Side-chain swaps in a minibinder against a Thalassiosira oceanica RING-type protein

The target is a RING-type domain-containing protein from Thalassiosira oceanica.

Target sequence: MSQDTTNGSNSVQPQAPAVPAAGPLPDAVTEAELMSSGHELPHEGYTCPLCCLPIALPITEQSAFQSCCMKGNCHGCVLASAKRGMAELCPFCRAPTPDSDAAELALIQKRVDAKDPVATEILARAYDSGDLGLQQDIPRAIELWTEAARLGDLNAHFNLGLRYFSGEGVEQDVARGTRHWQHSAIMGHPPSRFSLGAYEYHRANHELAVQHLMISAKMGCEQSLNFIKKMFMGGHATKAQYAEALKGYQIALEETKSPQREEAKAVFIGSD

Starting binder: MDKEFERYMEIAMKQLEKLAKKSGYSEEETEEAKEEVKKIVREKYKKIGSKEIVQNLVLGIAYYDDLDDFLDFFFDFIDF

The predicted pose of the binder on its target:
């Protein structure tokens, strides 16, 4: 397949298509703003609220997330809670960990009803993949990502960018997809910045690709660092550019370290 | 089981099949390419632990109109 399905062949309903007309293209972001903004990780979601240190990227593999509070804490703090006999409780509100998909979905839905952007994005992902006991519903996922992006969620912008760029679940619209990535990149979203860099590489805009990748590498994005390394090996980036990216990456990575996190590495294997 | 990873892998394999057909690959050659790409990405996913690898696979396939061009890119960048 994949089917570059616009919305005709697989699930046509008698009424209007399930995926609405795209609406206005997100506002243009100037090249100057693209290059001057988004060099710092957002504080929310990228700093552990318990130990106050930046969390290593990727966030989903370096922290535990609590659907009752829509907050995450680093694995060092998870270990600390376990040592205090509180491994099965939320470190923020002390609620027990949900014991079923239905219980977790109820917590998420409560926050969605309250217009929480993070919860809205999580529900979108669950509908997209058929998680948490939900039947897969891609049009519903697109609607929820659109609402989450409107509410300011950066992961929603990233995921909409991916879908508009690839044409999965929506009619392909590369301009709209890259605009979504630009909006989240200027707010410090590393996967969006990586994606802009990779896209510019595909367009043979190697200088611009390195500029985007450099920004995300300096935020601690290993994918961006490795991409620059490959570009250097292929003659599309300089040794000096790779050296600069490596130095910035190492500085960012060092800021994420603590004795608790080093101990936690022996307990956690960074998968899933 | 990571349902998001499997969702993106499914999307990628459908896209790869379409690209292979457009590029004149036989069904057998198409299945061989899919199997090899899938194996490599799953191995990398085990190491990295991030769904980003398979999201990037979806986008990478979408960049190309020819399977050979995509495979050249993919194998050049497989180590990151």
């Amino acid at each position: 397949m994949s089917q570059d399905t616009t919305n005709g062949s697989n699930s046509v309903q008698p009424q209007a298509p399930a995926v609405p007309a795209a609406g206005p293209l997100p506002d243009a972001v100037t090249e100057a703003e693209l290059m001057s903004s988004g060099h710092e990780l957002p504080h929310e979601g990228y700093t552990c609220p318990l130990c106050c240190l930046p969390i290593a990227l990727p966030i989903t593999e370096q922290s535990a997330f609590q659907s009752c509070c829509m907050k995450g804490n680093c694995h060092g703090c998870v270990l600390a809670s376990a040592k205090r006999g509180m491994a099965e409780l939320c470190p923020f509100c002390r609620a027990p960990t949900p014991d079923s998909d239905a219980a977790e979905l109820a917590l998420i839905q409560k926050r969605v009803d309250a217009k929480d952007p993070v919860a809205t994005e999580i529900l979108a992902r669950a509908y997209d993949s058929g998680d948490l006991g939900l039947q897969q519903d891609i049009p519903r996922a697109i609607e929820l990502w659109t609402e989450a992006a409107r509410l300011g969620d950066l992961n929603a912008h990233f995921n909409l960018g991916l879908r508009y760029f690839s044409g999965e679940g929506v009619e392909q619209d590369v301009a709209r997809g890259t605009r979504h990535w630009q909006h989240s990149a200027i707010m410090g979203h590393p996967p969006s910045r990586f994606s802009l860099g990779a896209y510019e590489y595909h367009r043979a805009n190697h200088e611009l690709a390195v500029q985007h990748l450099m920004i995300s590498a300096k935020m601690g994005c290993e994918q961006s660092l490795n991409f620059i390394k490959k570009m250097f090996m292929g003659g599309h980036a300089t040794k000096a550019q790779y050296a600069e990216a490596l130095k910035g990456y190492q500085i960012a990575l060092e800021e994420t370290k603590s004795p608790q996190r080093e101990e936690a590495k022996a307990v956690f294997i960074g998968s899933d | 089981m990571d349902k998001e990873f499997e969702r993106y892998m499914e999307i990628a394999m459908k896209q790869l099949e379409k690209l292979a057909k457009k590029s004149g690959y036989s069904e057998e050659e198409t299945e061989e390419a899919k199997e090899e790409v899938k194996k490599i990405v799953r191995e990398k996913y085990k190491k990295i632990g991030s769904k980003e690898i398979v999201q990037n696979l979806v986008l990478g396939i979408a960049y190309y109109d020819d399977l050979d061009d995509f495979l050249d890119f993919f194998f050049d960048f497989i180590d990151f």

All structures and binding outcomes here are computational estimates, and none has been measured.

The first mutant swaps A to S at position 62, in the binder's third helix, where alanine only grazes target F165 and S166. As a result of the swap, predicted affinity decreases sharply, so the starting sequence remains the working design. Serine sits against F165, and the likely cost is putting a polar hydroxyl beside a nonpolar ring.

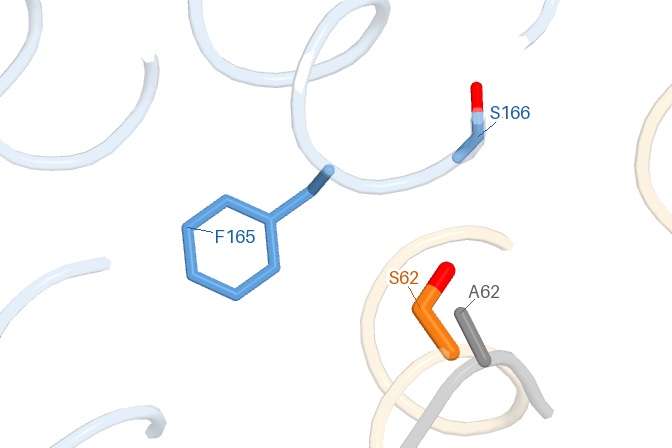
A to S at position 62 near target F165 and S166, with the old side chain gray, the new one orange and target residues blue. Only one of the repeated predictions is pictured each time, with dashes for its possible hydrogen bonds; only those that persist from model to model count as bonds in the text.

Next is R to K at position 7, in the first helix. The arginine forms salt bridges with target D128 and E168, hydrogen-bonds to the D128 backbone and touches I138. Per the model, binding moves far downward, and arginine stays. Lysine cannot be placed reliably, so contacts offer no explanation, though keeping the charge appears insufficient.

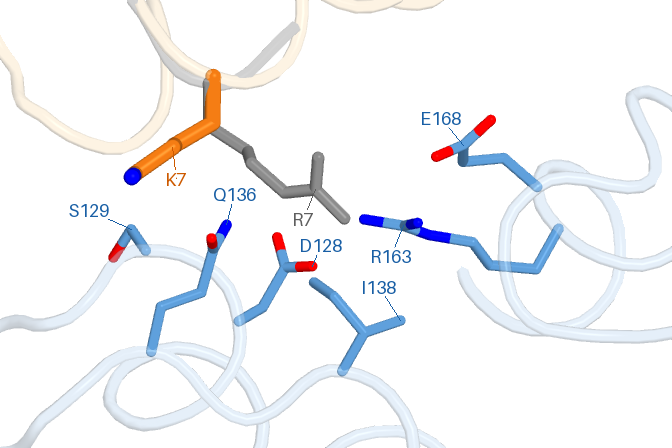
R to K at position 7, with target D128, I138, R163 and E168.

K to V at position 51 changes a third-helix residue with no consistent target contact. The binder ends up binding better in the prediction, and V51 joins the working design. Valine makes no lasting contact either, and binder R7 loses its packing against target I138 and E168, so the contacts don't explain the gain.

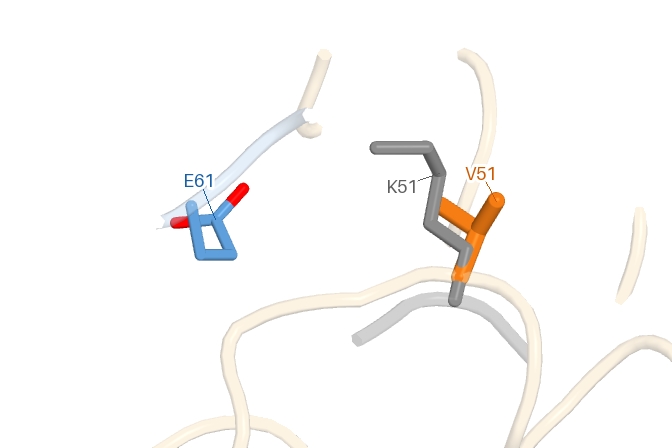
K to V at position 51, with target E61.

A to V at position 33, in the second helix, also replaces a residue without a regular partner on the target. The swap seems to leave predicted affinity intact and is not carried forward. Valine doesn't engage the target either, which probably explains the indifference.

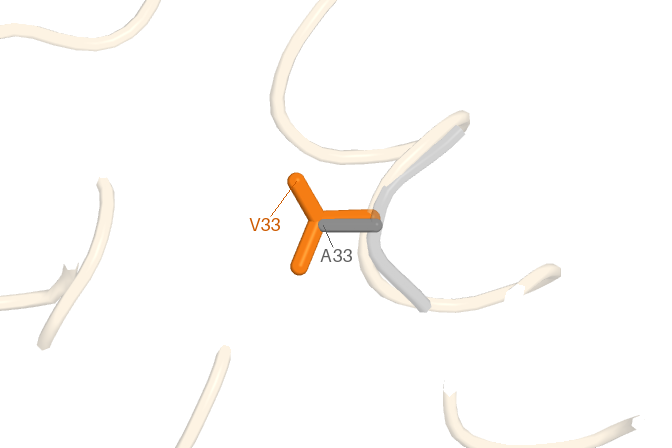
A to V at position 33, with no target residue near enough to show.

In the fourth helix, D to E at position 76 lengthens a residue whose backbone hydrogen-bonds to target K230. Computed affinity roughly matches that of the working design, which keeps aspartate. The bond survives, as is reasonable for a contact made by the main chain.

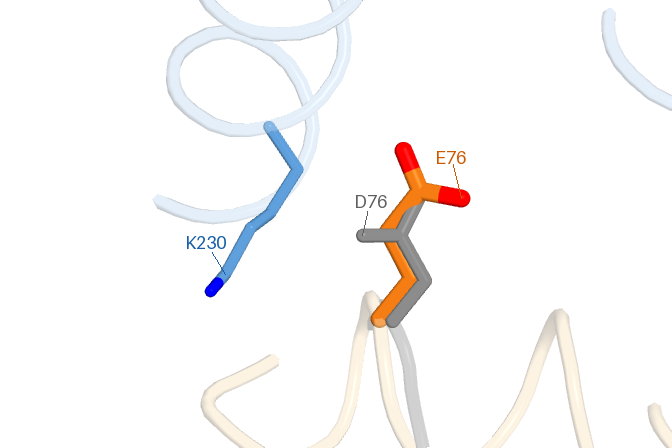
D to E at position 76, with target K230.

Next door, F to L at position 77 replaces a ring lying against target Y201, F227 and K230. With this swap, predicted affinity decreases, and phenylalanine stays. Leucine reaches only K230, while binder F73 loses target F227 and binder Y64 loses a hydrogen bond to target H202. The ring probably holds together an aromatic cluster spanning both proteins.

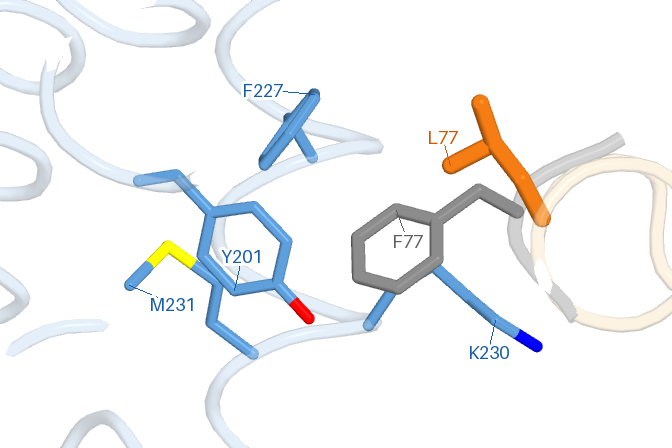
F to L at position 77, with target Y201, F227, K230 and M231.

K to Q at position 3 removes a first-helix lysine that hydrogen-bonds to the backbone of target G130 and rests on D131. Modelled binding drops far below that of the working design, so the swap is discarded. Glutamine still touches D131 but loses the hydrogen bond. That bond, and perhaps a positive charge beside the aspartate, appears to secure this end of the helix.

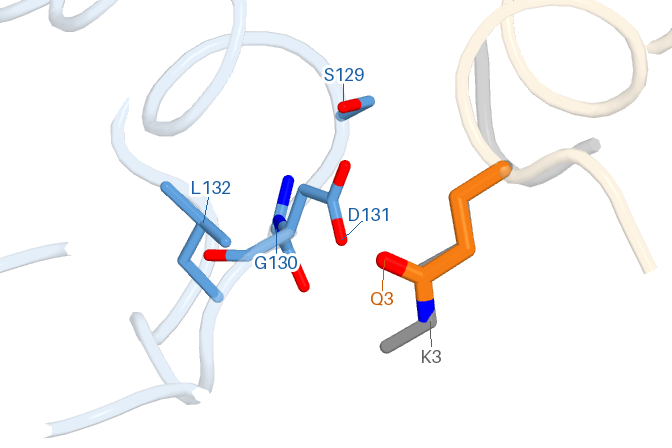
K to Q at position 3, with target S129, G130, D131 and L132.

F to I at position 77 puts a beta-branched side chain in place of the ring contacting target Y201, F227 and K230. The binder is predicted to end up binding far worse, and F77 remains. Isoleucine makes only a backbone hydrogen bond to K230. Binder D76 loses its own bond there, and binder F73 loses both target aromatics. The cluster seems to unravel further than with leucine.

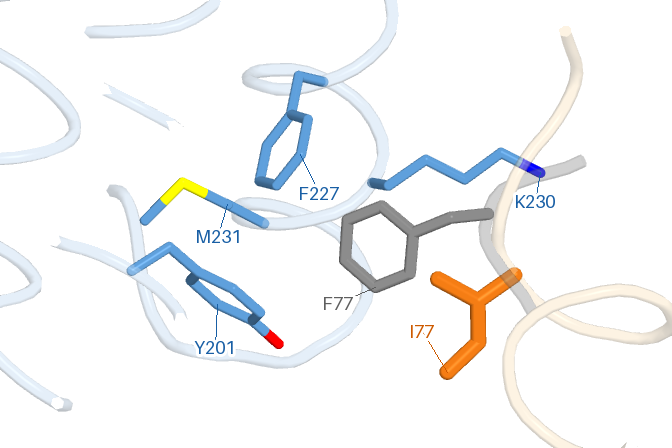
F to I at position 77, with target Y201, F227, K230 and M231.

E to V at position 52 alters a third-helix glutamate that touches target P191 and hydrogen-bonds to Q223. This seems to diminish predicted affinity greatly, so glutamate stays. Valine merely brushes Q223, although binder R7 regains target I138. The short, branched side chain probably lacks the reach needed here.

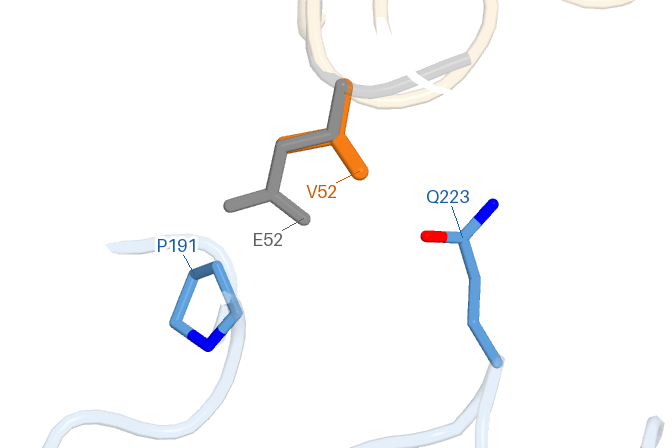
E to V at position 52, with target P191 and Q223.

R to Y at position 7 replaces the arginine that now lies against target D128 and S129 and pairs with the charges of D128 and E168. Computed affinity is decreased relative to the working design, which keeps R7. Tyrosine hydrogen-bonds to target D128, Q136 and R163, but the salt bridges go, and binder Y8 loses its hold on R163. Taken with the lysine mutant, this suggests the site prefers arginine's combination of charge and a broad hydrogen-bonding group.

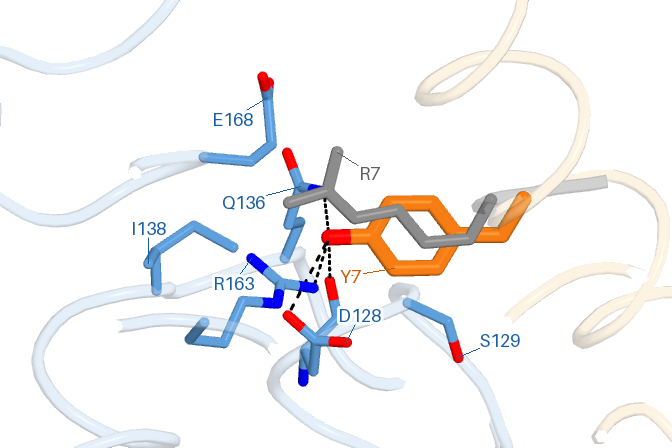
R to Y at position 7, with target D128, S129, Q136, R163 and E168.

E to Y at position 52 puts a ring where glutamate meets target P191 and Q223. After the swap, predicted affinity holds, and the working design is unchanged. Tyrosine lies against target F158 and P191, while both this position and binder N56 lose their hydrogen bonds to Q223. The added packing plausibly repays that loss, which valine could not do.

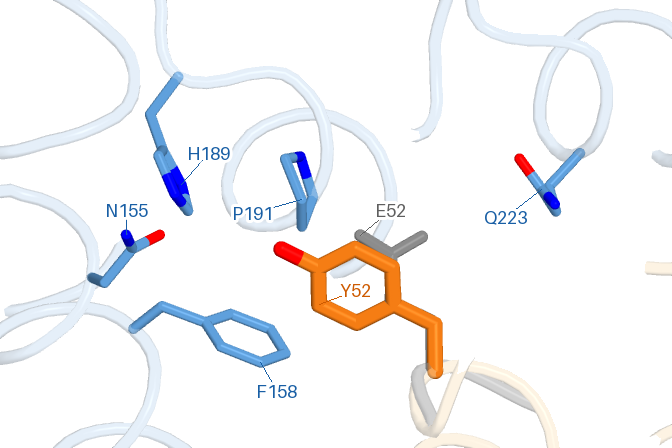
E to Y at position 52, with target F158, P191 and Q223.

A to E at position 62 introduces a charge where alanine now rests on target F165. Per the model, binding moves downward, so alanine stays. Glutamate contacts F165 and S166 and hydrogen-bonds to target Q172. As with serine, stripping water from a polar group here may cost more than the new contacts return.

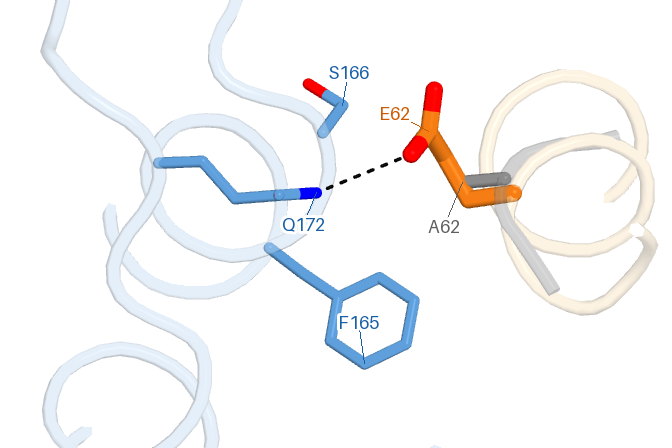
A to E at position 62, with target F165, S166 and Q172.

E to A at position 4 trims a first-helix glutamate that forms a salt bridge with target R125. The binder ends up with weaker predicted binding, and E4 is retained. Alanine only skims target S129, and binder Y8 loses its hydrogen bond and packing with target R163. The missing charge pair is the likely cause, perhaps along with a shift in the helix.

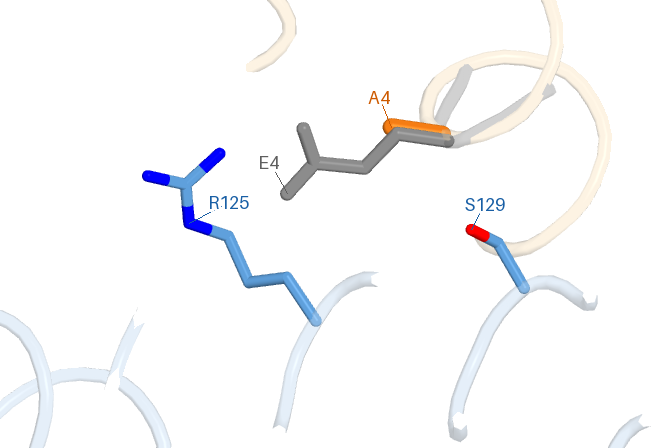
E to A at position 4, with target R125 and S129.

A to L at position 62 enlarges the nonpolar side chain touching target F165. This seems to leave modelled affinity intact, and the swap is not adopted. Leucine fits against both F165 and S166, suggesting that the trouble with serine and glutamate is polarity rather than size.

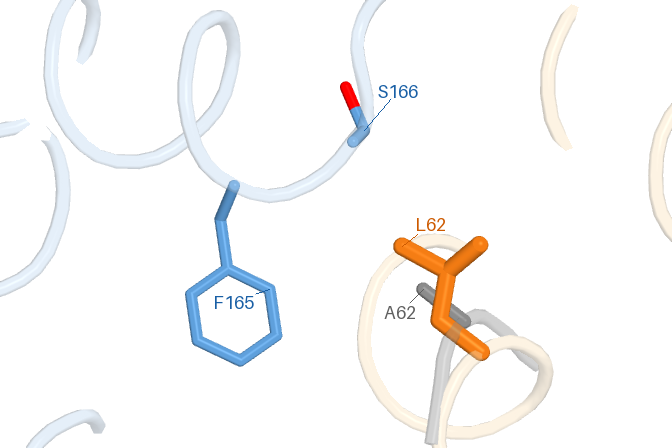
A to L at position 62, with target F165 and S166.

Y to L at position 63, at the end of the third helix, replaces a ring set against target F165, Y199 and H202. Predicted affinity is increased relative to the working design, and L63 is carried forward. Leucine keeps those partners, adds target A198 and hydrogen-bonds through its backbone to H202. It may seat the binder more snugly, since binder R7 regains target I138 and E168, and binder Y8 bonds to target N159. Some contacts are lost, however, including that of binder L59 with target L162.

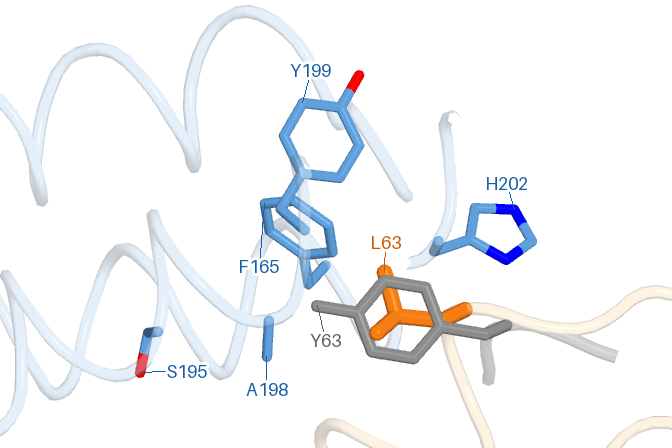
Y to L at position 63, with target F165, A198, Y199 and H202.

K to Q at position 14 neutralizes a first-helix lysine that forms a salt bridge with target E168. With this swap, expected affinity holds, and the working design keeps lysine. Glutamine hardly reaches E168, but binder Q15 gains a hydrogen bond to the backbone of target S166. Either that compensates, or this salt bridge may contribute little.

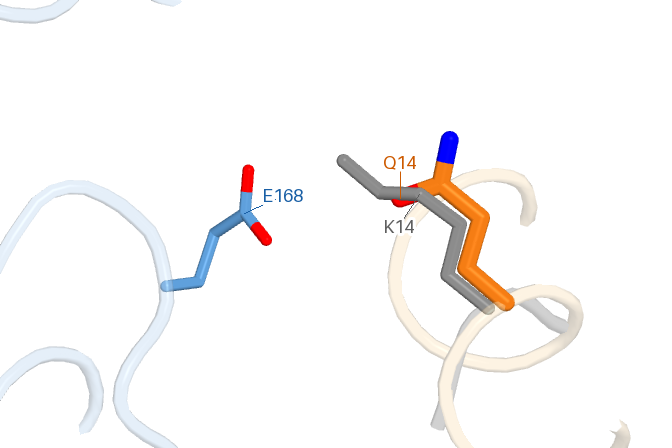
K to Q at position 14, with target E168.

The best design overall carries K to V at position 51 and Y to L at position 63. It is predicted to bind far better than the start, with a confidently modelled interface.

Final binder: MDKEFERYMEIAMKQLEKLAKKSGYSEEETEEAKEEVKKIVREKYKKIGSVEIVQNLVLGIALYDDLDDFLDFFFDFIDF

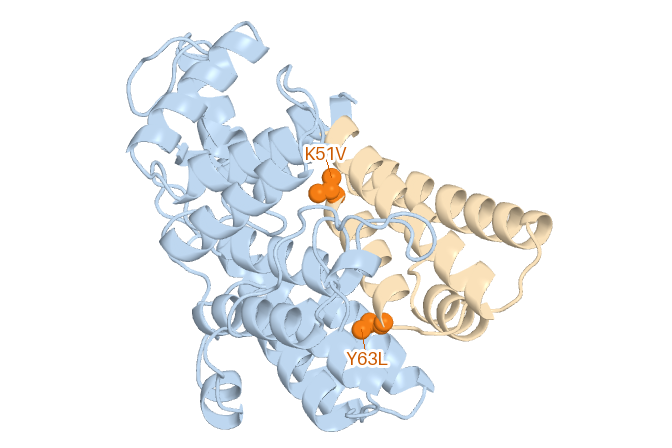
The whole final complex, with the target pale blue, the binder pale orange and the changed side chains V51 and L63 as orange spheres.

The predictions favor a binder that brings charged side chains on its first helix and mostly nonpolar packing on its third and fourth. The first helix wants lysine at 3 for target G130 and D131, glutamate at 4 for target R125, and arginine at 7 for target D128 and E168. The charge at 14 looks dispensable.

In the third helix, valine is favored over lysine at 51 for reasons that remain unclear, and 52 needs enough reach to meet target P191, as glutamate and tyrosine have. Position 62 should stay nonpolar beside target F165, and leucine at 63 suits the surface around target A198 and Y199 better than tyrosine. In the fourth helix, phenylalanine at 77 works alongside binder F73 against target Y201 and F227. The predictions argue against polar groups at 62, valine at 52, aliphatic replacements at 77 and neutralizing 3, 4 or 7, and even lysine is a poor substitute for R7.